# A minibinder for a halobacterial polyketide cyclase family protein

The starting design was a 94-residue minibinder set against a Halobacteria protein of the polyketide cyclase / dehydrase and lipid transport family.

Target: MDRLVVDTVVYRPAEEVFTFLREFPGYANYSEYLERVDELDAEAGEQARYALRFSWWKLDYTARSVVTAVDEDERIEWELLGDFDAGGRWLVAERETPAGAPEWAETATAVRFEVEYAPETAHSGLVDLPRLVSLDWVIEKAKPLVEREARTVVERAAADLEGRARSVDLTVRTGADAADSAFPPEEKA

Starting binder: EGGSALIVFFRFFLFIYYLKDEHKEEGIDVDIGDDPDDPNTIELTLTIPDDDDPDDVRVYIRRVNLYDPDGFDNLADVFPEFEYRIREWLRRHQ

A model of the two together, with the target as the first chain:
Amino acid sequence: MDRLVVDTVVYRPAEEVFTFLREFPGYANYSEYLERVDELDAEAGEQARYALRFSWWKLDYTARSVVTAVDEDERIEWELLGDFDAGGRWLVAERETPAGAPEWAETATAVRFEVEYAPETAHSGLVDLPRLVSLDWVIEKAKPLVEREARTVVERAAADLEGRARSVDLTVRTGADAADSAFPPEEKA
Amino acid sequence: EGGSALIVFFRFFLFIYYLKDEHKEEGIDVDIGDDPDDPNTIELTLTIPDDDDPDDVRVYIRRVNLYDPDGFDNLADVFPEFEYRIREWLRRHQ
Repeated sequence: MDRLVVDTVVYRPAEEVFTFLREFPGYANYSEYLERVDELDAEAGEQARYALRFSWWKLDYTARSVVTAVDEDERIEWELLGDFDAGGRWLVAERETPAGAPEWAETATAVRFEVEYAPETAHSGLVDLPRLVSLDWVIEKAKPLVEREARTVVERAAADLEGRARSVDLTVRTGADAADSAFPPEEKA
Repeated sequence: EGGSALIVFFRFFLFIYYLKDEHKEEGIDVDIGDDPDDPNTIELTLTIPDDDDPDDVRVYIRRVNLYDPDGFDNLADVFPEFEYRIREWLRRHQ
């Protein structure tokens, strides 16, 4: 399993950040390419499932996901259904305010987005498409696009949560660098 | 959210494979690869048989820097030109 890990800091209490991240349909407000997120009906006792509609240019795609675990104010785990062997999590934890924090910051919350995937899998399901593709190549080439989208999304989300705009400190790691990442990330005084 | 860009790029990559397979019997090829001089740039290639010599080809190359703020739009902009050139070749060789 290979990983993509995104870290940032939001200067609001962890509970507020977690509540924001928990509202998956709202994600469509922050991403140009995610048109909508629909919560799917579930029977009592079934895990929450979502349909995510992506749209760009003339390409459309609907992904399905399931939330597999929730630790309130700390962690949300999810898996993709169907085409990808992939899953991940959001991690949230209050931390000491970092040295570079804005003057107005009273609290700091570390936020991590992790994606885990099998590097040799990409499956079209029942669709008559070309062969399976290496996800490692796709992820490495997409990394600049991922970083740019993540920065835009995090800046917009942080502005809504913090009540003012700022540039964000955001770290994107892949491969071996991602495998040994502690959370919350350690900071030296 | 970074996942949106990843999924869109992956679907674009599959679209290249679809286009390649659709036209391979005509000798037309579409490919995506690395720029050997810049790891942040991908190279999109259209190869079409020459009108005058079926053993020869014309090659159209477009490079897109993925750190460009308009990276996704620049990727999409390649294909009106490629589709035009494919359509014109097919029209001439009916």

All structures and binding outcomes here were computed, and none had experimental support.

The binder's first helix supplied most of the interface. Its Ile7, Val8, Phe12 and Phe15 lay along an aromatic patch of the target that included Phe54, Trp56, Trp57 and Tyr61, while its Ala5, Leu6 and Phe9 faced the target's helical stretch from Trp137 to Glu149. The binder's strands and loops also met that stretch, and its second helix covered target Trp56, Trp57 and Lys58. Each trial altered the incumbent, the best design up to that point.

## Trial 1: Lysine in place of Gly2

Binder Gly2, in the opening loop, grazed target Val146 and Glu149. Introducing lysine severely compromised predicted affinity, and the incumbent stayed. No reliable bound arrangement emerged, but a long side chain may have lacked room so close to the target helix.

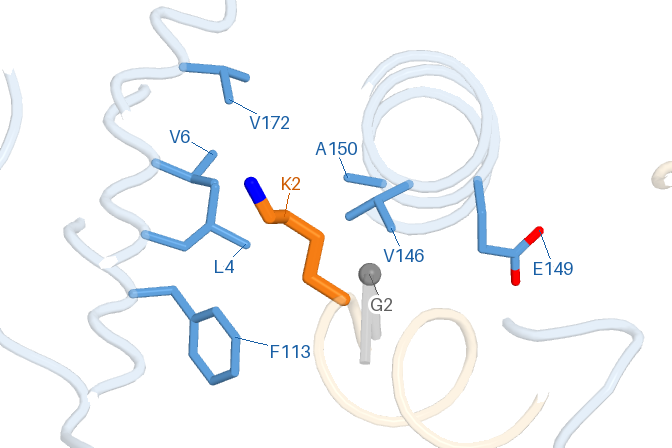
Lysine in place of Gly2 near target Val146 and Glu149, with the old residue gray, the new one orange and target residues blue. In every panel, a dashed line is a polar contact in that particular model; only those that persist from model to model count as bonds in the text.

## Trial 2: Serine in place of Ala5, isoleucine in place of Leu6, aspartate in place of Ile7

In the binder's first helix, Ala5 touched target Leu145 and Glu149, Leu6 met target Ile139, and Ile7 rested on target Phe54 and Tyr61. The substitutions seemed to diminish modelled affinity greatly and were dropped. The variant could not be placed with confidence. Burying a short, charged aspartate among aromatic rings was one possible cause.

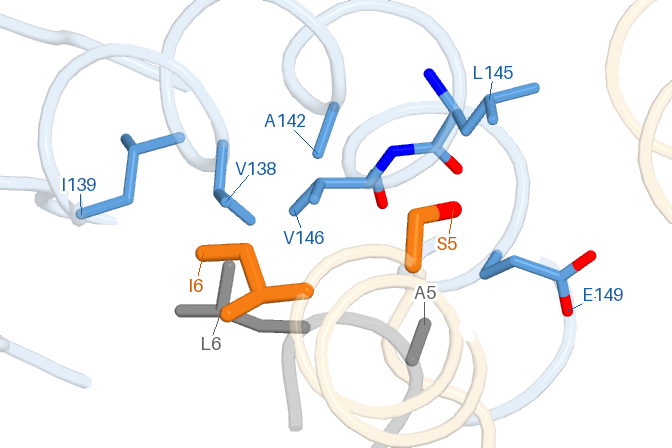
Isoleucine in place of Leu6 and serine in place of Ala5, near target Ile139, Leu145 and Glu149.

## Trial 3: Leucine in place of both Phe10 and Phe79

Binder Phe10, in the first helix, contacted target Phe84, Ala122, Leu135 and Val138; binder Phe79, in the second, touched target Trp57. With both leucines, the binder was predicted to hold the target more firmly and became the incumbent. Leu10 retained target Phe84 and Val138, while Leu79 reached target Trp56 as well as Trp57. Smaller hydrophobic groups may have fitted more easily, though neither was tested alone.

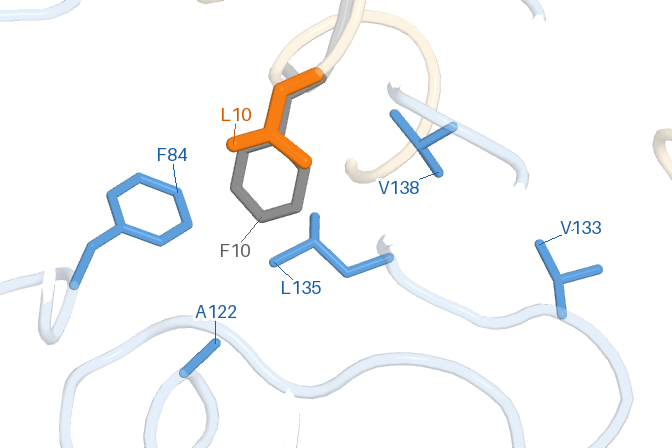
Leucine in place of Phe10, near target Phe84, Leu135 and Val138.

## Trial 4: Serine in place of Ile7, glutamate in place of Tyr67

Binder Ile7 lay against target Phe54 and Tyr61, and the binder's loop residue Tyr67 met target Pro144 and Arg148. Predicted recognition was poorer than in the incumbent, which was retained. Glu67 preserved the loop's contacts, but Ser7 hardly reached the rings, suggesting that lost hydrophobic packing contributed.

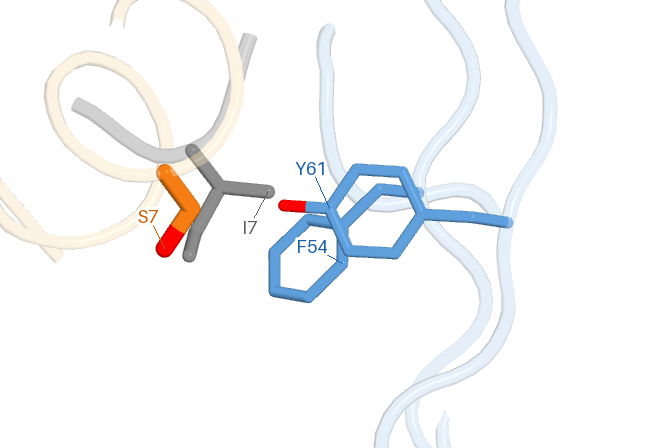
Serine in place of Ile7, beside target Phe54 and Tyr61.

## Trial 5: Aspartate in place of Phe13, arginine in place of Leu66

Binder Phe13, in the first helix, sat among target Leu129, Val133, Trp137 and Val138. Binder Leu66, in a loop, touched target Lys141 and Leu145 and made a backbone hydrogen bond with target Arg148. The variant showed far poorer computed binding and was set aside. It had no dependable pose to inspect, although putting charges against nonpolar surfaces plausibly cost it.

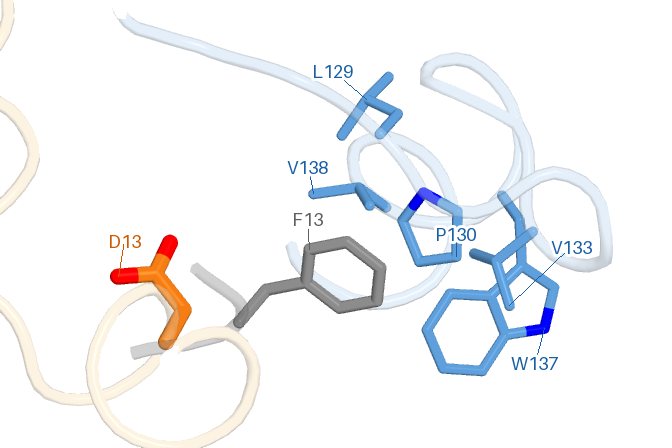
Aspartate in place of Phe13, overlaid on the earlier design's pose near target Val133, Trp137 and Val138.

## Trial 6: Tyrosine in place of Ile7

This substitution changed only binder Ile7, the neighbour of target Phe54 and Tyr61. The binder bearing tyrosine was expected to stick about as well as the incumbent, which stayed. Tyr7 kept target Phe54 and exchanged Tyr61 for Phe84, so the site apparently had room for a ring without rewarding it.

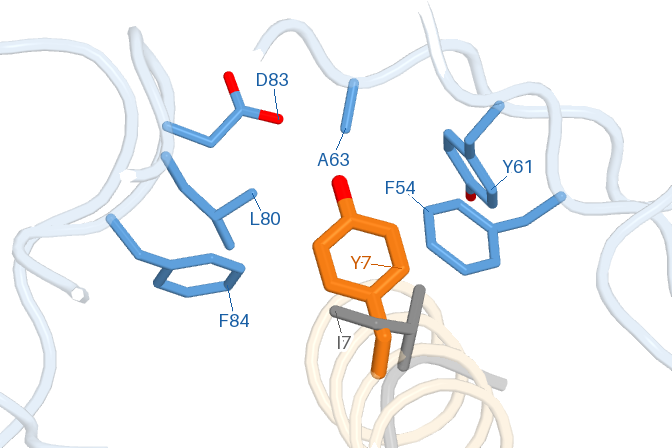
Tyrosine in place of Ile7, among target Phe54, Tyr61 and Phe84.

## Trial 7: Valine in place of Leu66

Binder Leu66 linked its loop to target Lys141, Leu145 and Arg148. Introducing valine compromised predicted affinity, so leucine remained. Val66 touched only target Pro144, and the backbone bond from binder Tyr67 to target Arg148 gave way to one from binder Pro69. The shorter branch probably could not span the same surface.

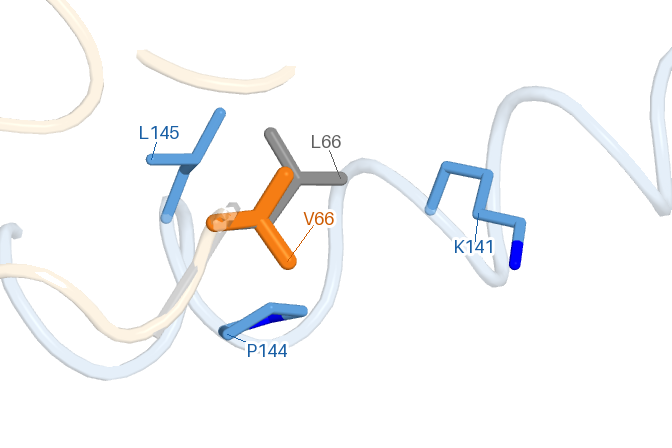
Valine in place of Leu66, near target Lys141, Pro144 and Leu145.

## Trial 8: Aspartate in place of Pro80

Binder Pro80, in the second helix, leaned on target Trp57. Aspartate seemed to enhance modelled affinity greatly and was carried forward. Asp80 kept that packing, hydrogen-bonded to the same tryptophan and formed a salt bridge with target Lys58. A carboxylate suits both an indole NH and a lysine, which probably explained the gain; removing a helical proline may also have helped.

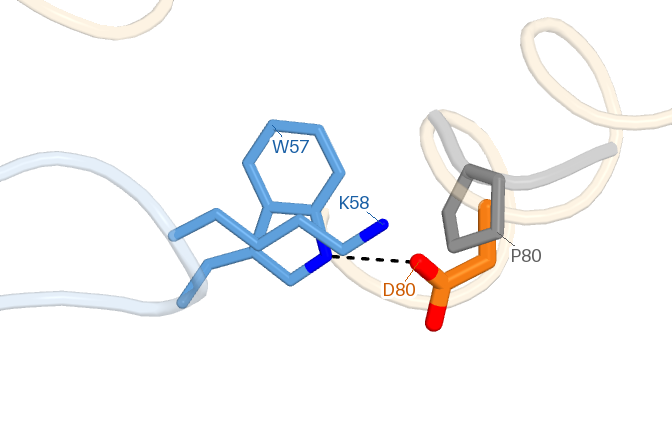
Aspartate in place of Pro80, beside target Trp57 and Lys58.

## Trial 9: Tyrosine in place of Leu6

Binder Leu6 rested on target Ile139. With tyrosine, the binder was predicted to hold the target less firmly, and leucine was kept. Tyr6 additionally reached target Leu4, Ala142 and Val146, so the contacts did not explain the decline. Touching more residues need not mean fitting better.

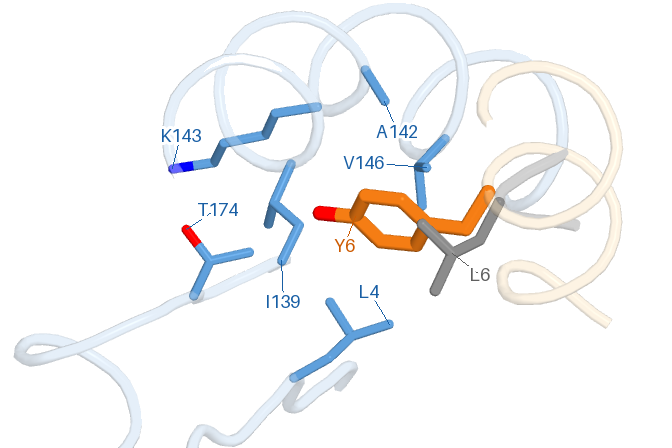
Tyrosine in place of Leu6, near target Leu4, Ile139, Ala142 and Val146.

## Trial 10: Glutamate in place of Ile7, arginine in place of Ala76

Binder Ile7 met target Phe54 and Tyr61, while Ala76, in the binder's second helix, met target Trp56 and Trp57. Computed recognition roughly equalled that of the incumbent, which remained. Glu7 touched target Phe54 and Leu80 and hydrogen-bonded to target Tyr117, perhaps making its charge tolerable. Arg76 kept both tryptophans, but binder Asp80 lost its salt bridge, so gains and losses may have cancelled.

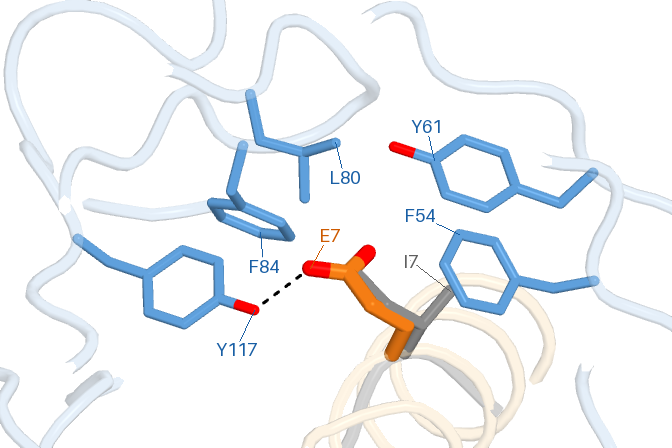
Glutamate in place of Ile7, near target Phe54, Leu80 and Tyr117.

## Trial 11: Arginine in place of Gly2, valine in place of Phe12, tryptophan in place of Glu83

Binder Gly2 skimmed the target helix, and binder Phe12 lay on target Trp56. Glu83, in the binder's second helix, touched target Trp57 and paired with Lys58. The variant showed far poorer predicted binding and was discarded. Arg2 reached target Tyr27 and Phe113, while Val12 and Trp83 kept their neighbours, minus the salt bridge. Bulk at position 2 was a suspect, given the lysine result, but was not isolated here.

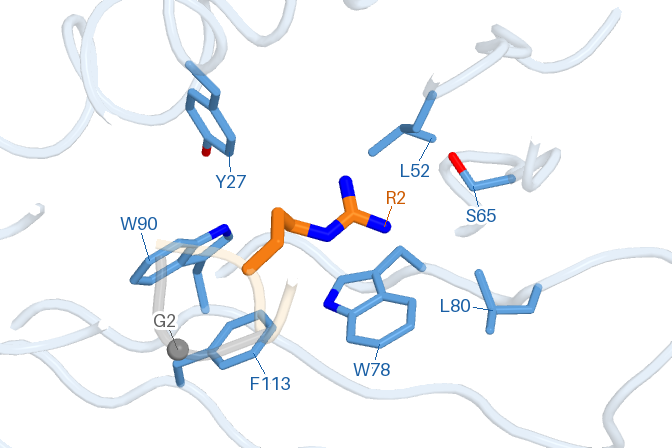
Arginine in place of Gly2 near target Tyr27 and Phe113, with the old binder overlaid on the new pose.

## Trial 12: Asparagine in place of Gly2, histidine in place of Ala5

Binder Gly2 lay close to the target helix, where binder Ala5 nestled against target Leu145, Val146 and Glu149. The binder bearing both substitutions was expected to stick worse than the incumbent and was not kept. Asn2 made only glancing contacts, and His5 traded target Leu145 and Val146 for Tyr33 while retaining Glu149. Binder Leu6 and Phe9 lost packing too, as though the larger residues had wedged the helices apart.

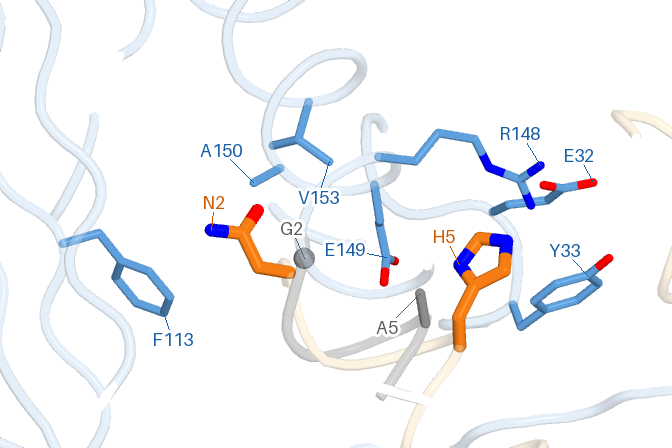
Histidine in place of Ala5 and asparagine in place of Gly2, near target Tyr33, Phe113 and Glu149.

## Trial 13: Glycine in place of Glu1

The binder's terminal Glu1 touched target Tyr27, Trp90 and Val153. Introducing glycine improved predicted affinity, giving a new incumbent. Gly1 only brushed the target, but binder Gly2 gained a backbone hydrogen bond to target Glu149. Removing an acid from largely nonpolar surroundings may have let the terminus settle.

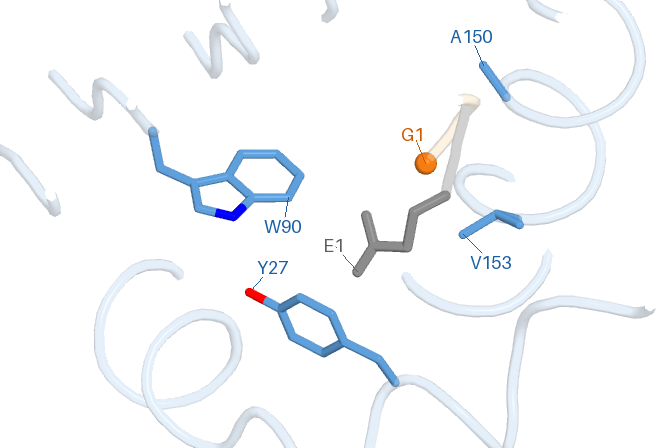
Glycine in place of Glu1, near target Tyr27, Trp90 and Val153.

## Trial 14: Leucine in place of both Phe15 and Phe72, tryptophan in place of Gly33

On the binder's helices, Phe15 met target Trp57 and Leu59, and Phe72 met target Tyr33, Trp56 and Leu145. Gly33, in its first strand, grazed target Trp137. The substitutions seemed to diminish computed affinity sharply and were dropped. Both leucines kept the old partners, Trp33 found no stable one, and binder Gly2 lost its hydrogen bond. These modest changes did not readily explain so large a fall.

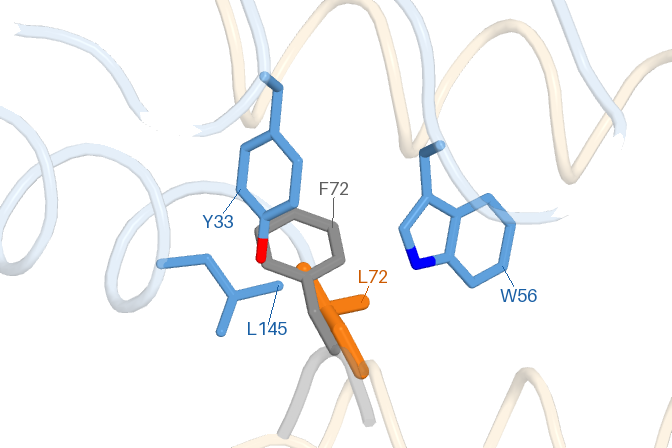
Leucine in place of Phe72, among target Tyr33, Trp56 and Leu145.

## Trial 15: Leucine in place of Arg11, glutamate in place of both Asp21 and Pro69

In the binder's first helix, Arg11 lay on target Tyr61 and Asp21 had no lasting contact; its loop residue Pro69 brushed target Arg148. With these substitutions, the binder was predicted to hold the target less firmly, and the incumbent stood. Leu11 kept target Tyr61, Glu69 leaned on target Arg148, and Glu21 remained unengaged. The cost may have been indirect, since binder Gly2 lost its hydrogen bond and binder Ile7 left target Tyr61.

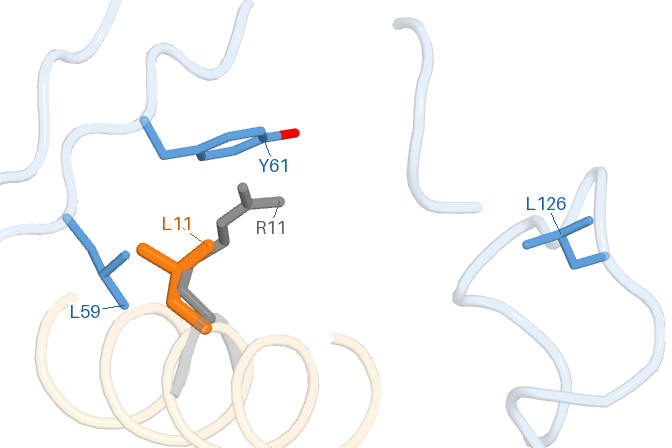
Leucine in place of Arg11, near target Leu59, Tyr61 and Leu126.

## Trial 16: Methionine in place of Leu10, valine in place of Pro69

Binder Leu10 now touched target Phe84 and Leu135, and binder Pro69 skimmed target Arg148. Modelled recognition was about equal to that of the incumbent, which was retained. Met10 added target Val138, and Val69 settled against target Arg148. Another flexible hydrophobic residue thus appeared acceptable at position 10.

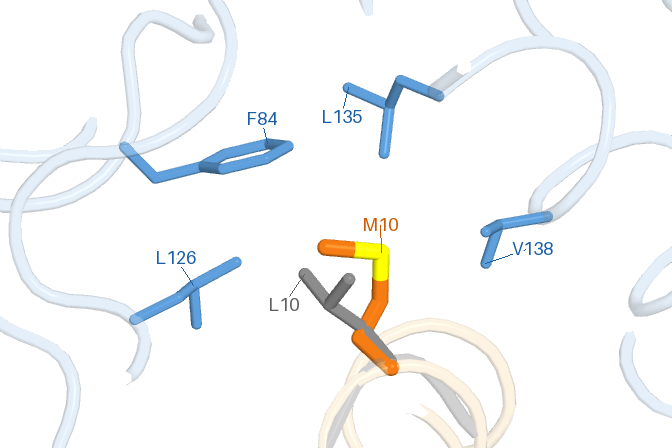
Methionine in place of Leu10, near target Phe84, Leu135 and Val138.

## Trial 17: Valine in place of both Phe13 and Glu83, aspartate in place of Tyr17

In the binder's first helix, Phe13 contacted target Val133, Trp137 and Val138, and Tyr17 met target Pro130. Binder Glu83 engaged target Trp57 and Lys58. The variant showed better predicted binding and became the incumbent. Val13 met target Pro130 and Val138, Asp17 kept that proline, and binder Phe9 gained target Trp137. Val83 gave up the salt bridge, perhaps affordably because binder Asp80 supplied another. Repacking around the smaller Val13 may have helped, but no substitution could be credited alone.

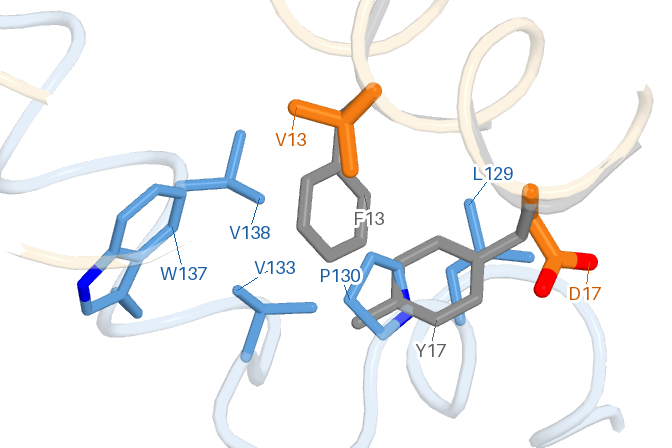
Valine in place of Phe13 and aspartate in place of Tyr17, near target Pro130, Trp137 and Val138.

## Trial 18: Arginine in place of Ser4, leucine in place of Ile32

Ser4, early in the binder's first helix, hydrogen-bonded to target Ser31 and Glu149 and touched target Phe54. Ile32, in its first strand, rested on target Trp137. The binder bearing both substitutions was expected to stick far worse than the incumbent and was rejected. Leu32 kept its partner, whereas Arg4 pressed on target Ser31, Leu34 and Phe54 without serine's hydrogen bonds. Binder Gly2 also lost its bond, making damage to this polar network the likelier cause.

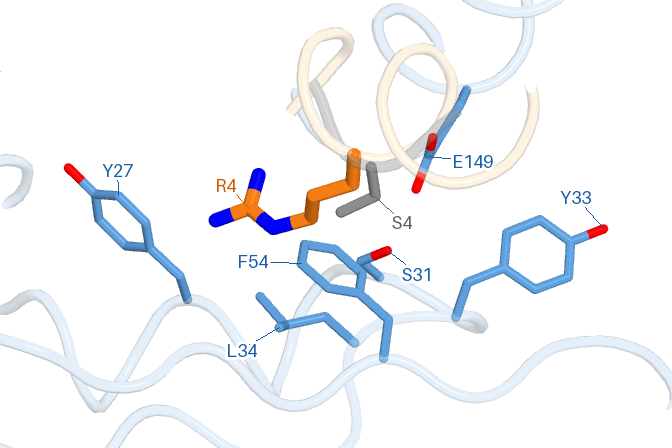
Arginine in place of Ser4, near target Ser31, Leu34, Phe54 and Glu149.

## The resulting design and what the target wants

The best design came from trial 17 and was predicted to bind far better than the start. It carried Gly1, Leu10, Val13, Asp17, Leu79, Asp80 and Val83.

Final binder: GGGSALIVFLRFVLFIDYLKDEHKEEGIDVDIGDDPDDPNTIELTLTIPDDDDPDDVRVYIRRVNLYDPDGFDNLADVLDEFVYRIREWLRRHQ

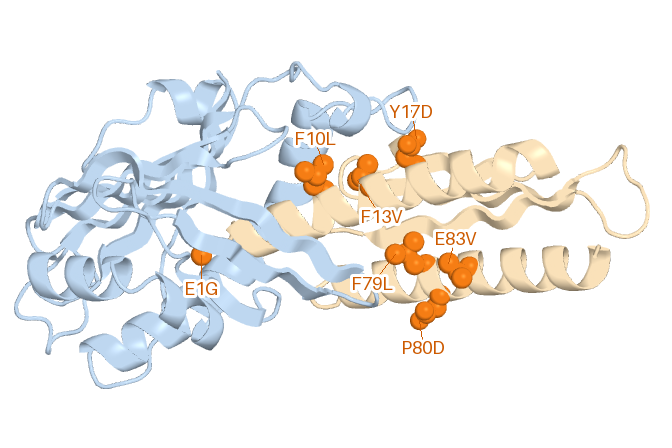
The final complex, with the target pale blue, the binder pale orange and side chains that differ from the start as orange spheres.

The predictions favored a binder that began with small residues: glycines at positions 1 and 2, Ser4 bonding to target Ser31 and Glu149, and Ala5 close against the target helix. Beyond these, they favored a hydrophobic helix built on binder Leu6, Ile7, Val8, Phe9, Phe12 and Phe15, with leucine or methionine at 10 and, as part of a combined change, valine at 13. Position 7 also accepted tyrosine or, alongside binder Arg76, glutamate.

Outside that helix, the favored design kept Leu66 against the target helix and set Phe72 and Leu79 against target Trp56. The clearest single predicted gain came from aspartate at binder position 80, facing target Trp57 and Lys58.

The predictions argued against lysine at binder position 2, tyrosine at 6 and valine at 66, each tested alone. Less certainly, since the evidence came from combined substitutions, they discouraged bulk at 4 and 5, short polar residues at 7, aspartate at 13, arginine at 66, and shrinking the phenylalanines at 12, 15 and 72.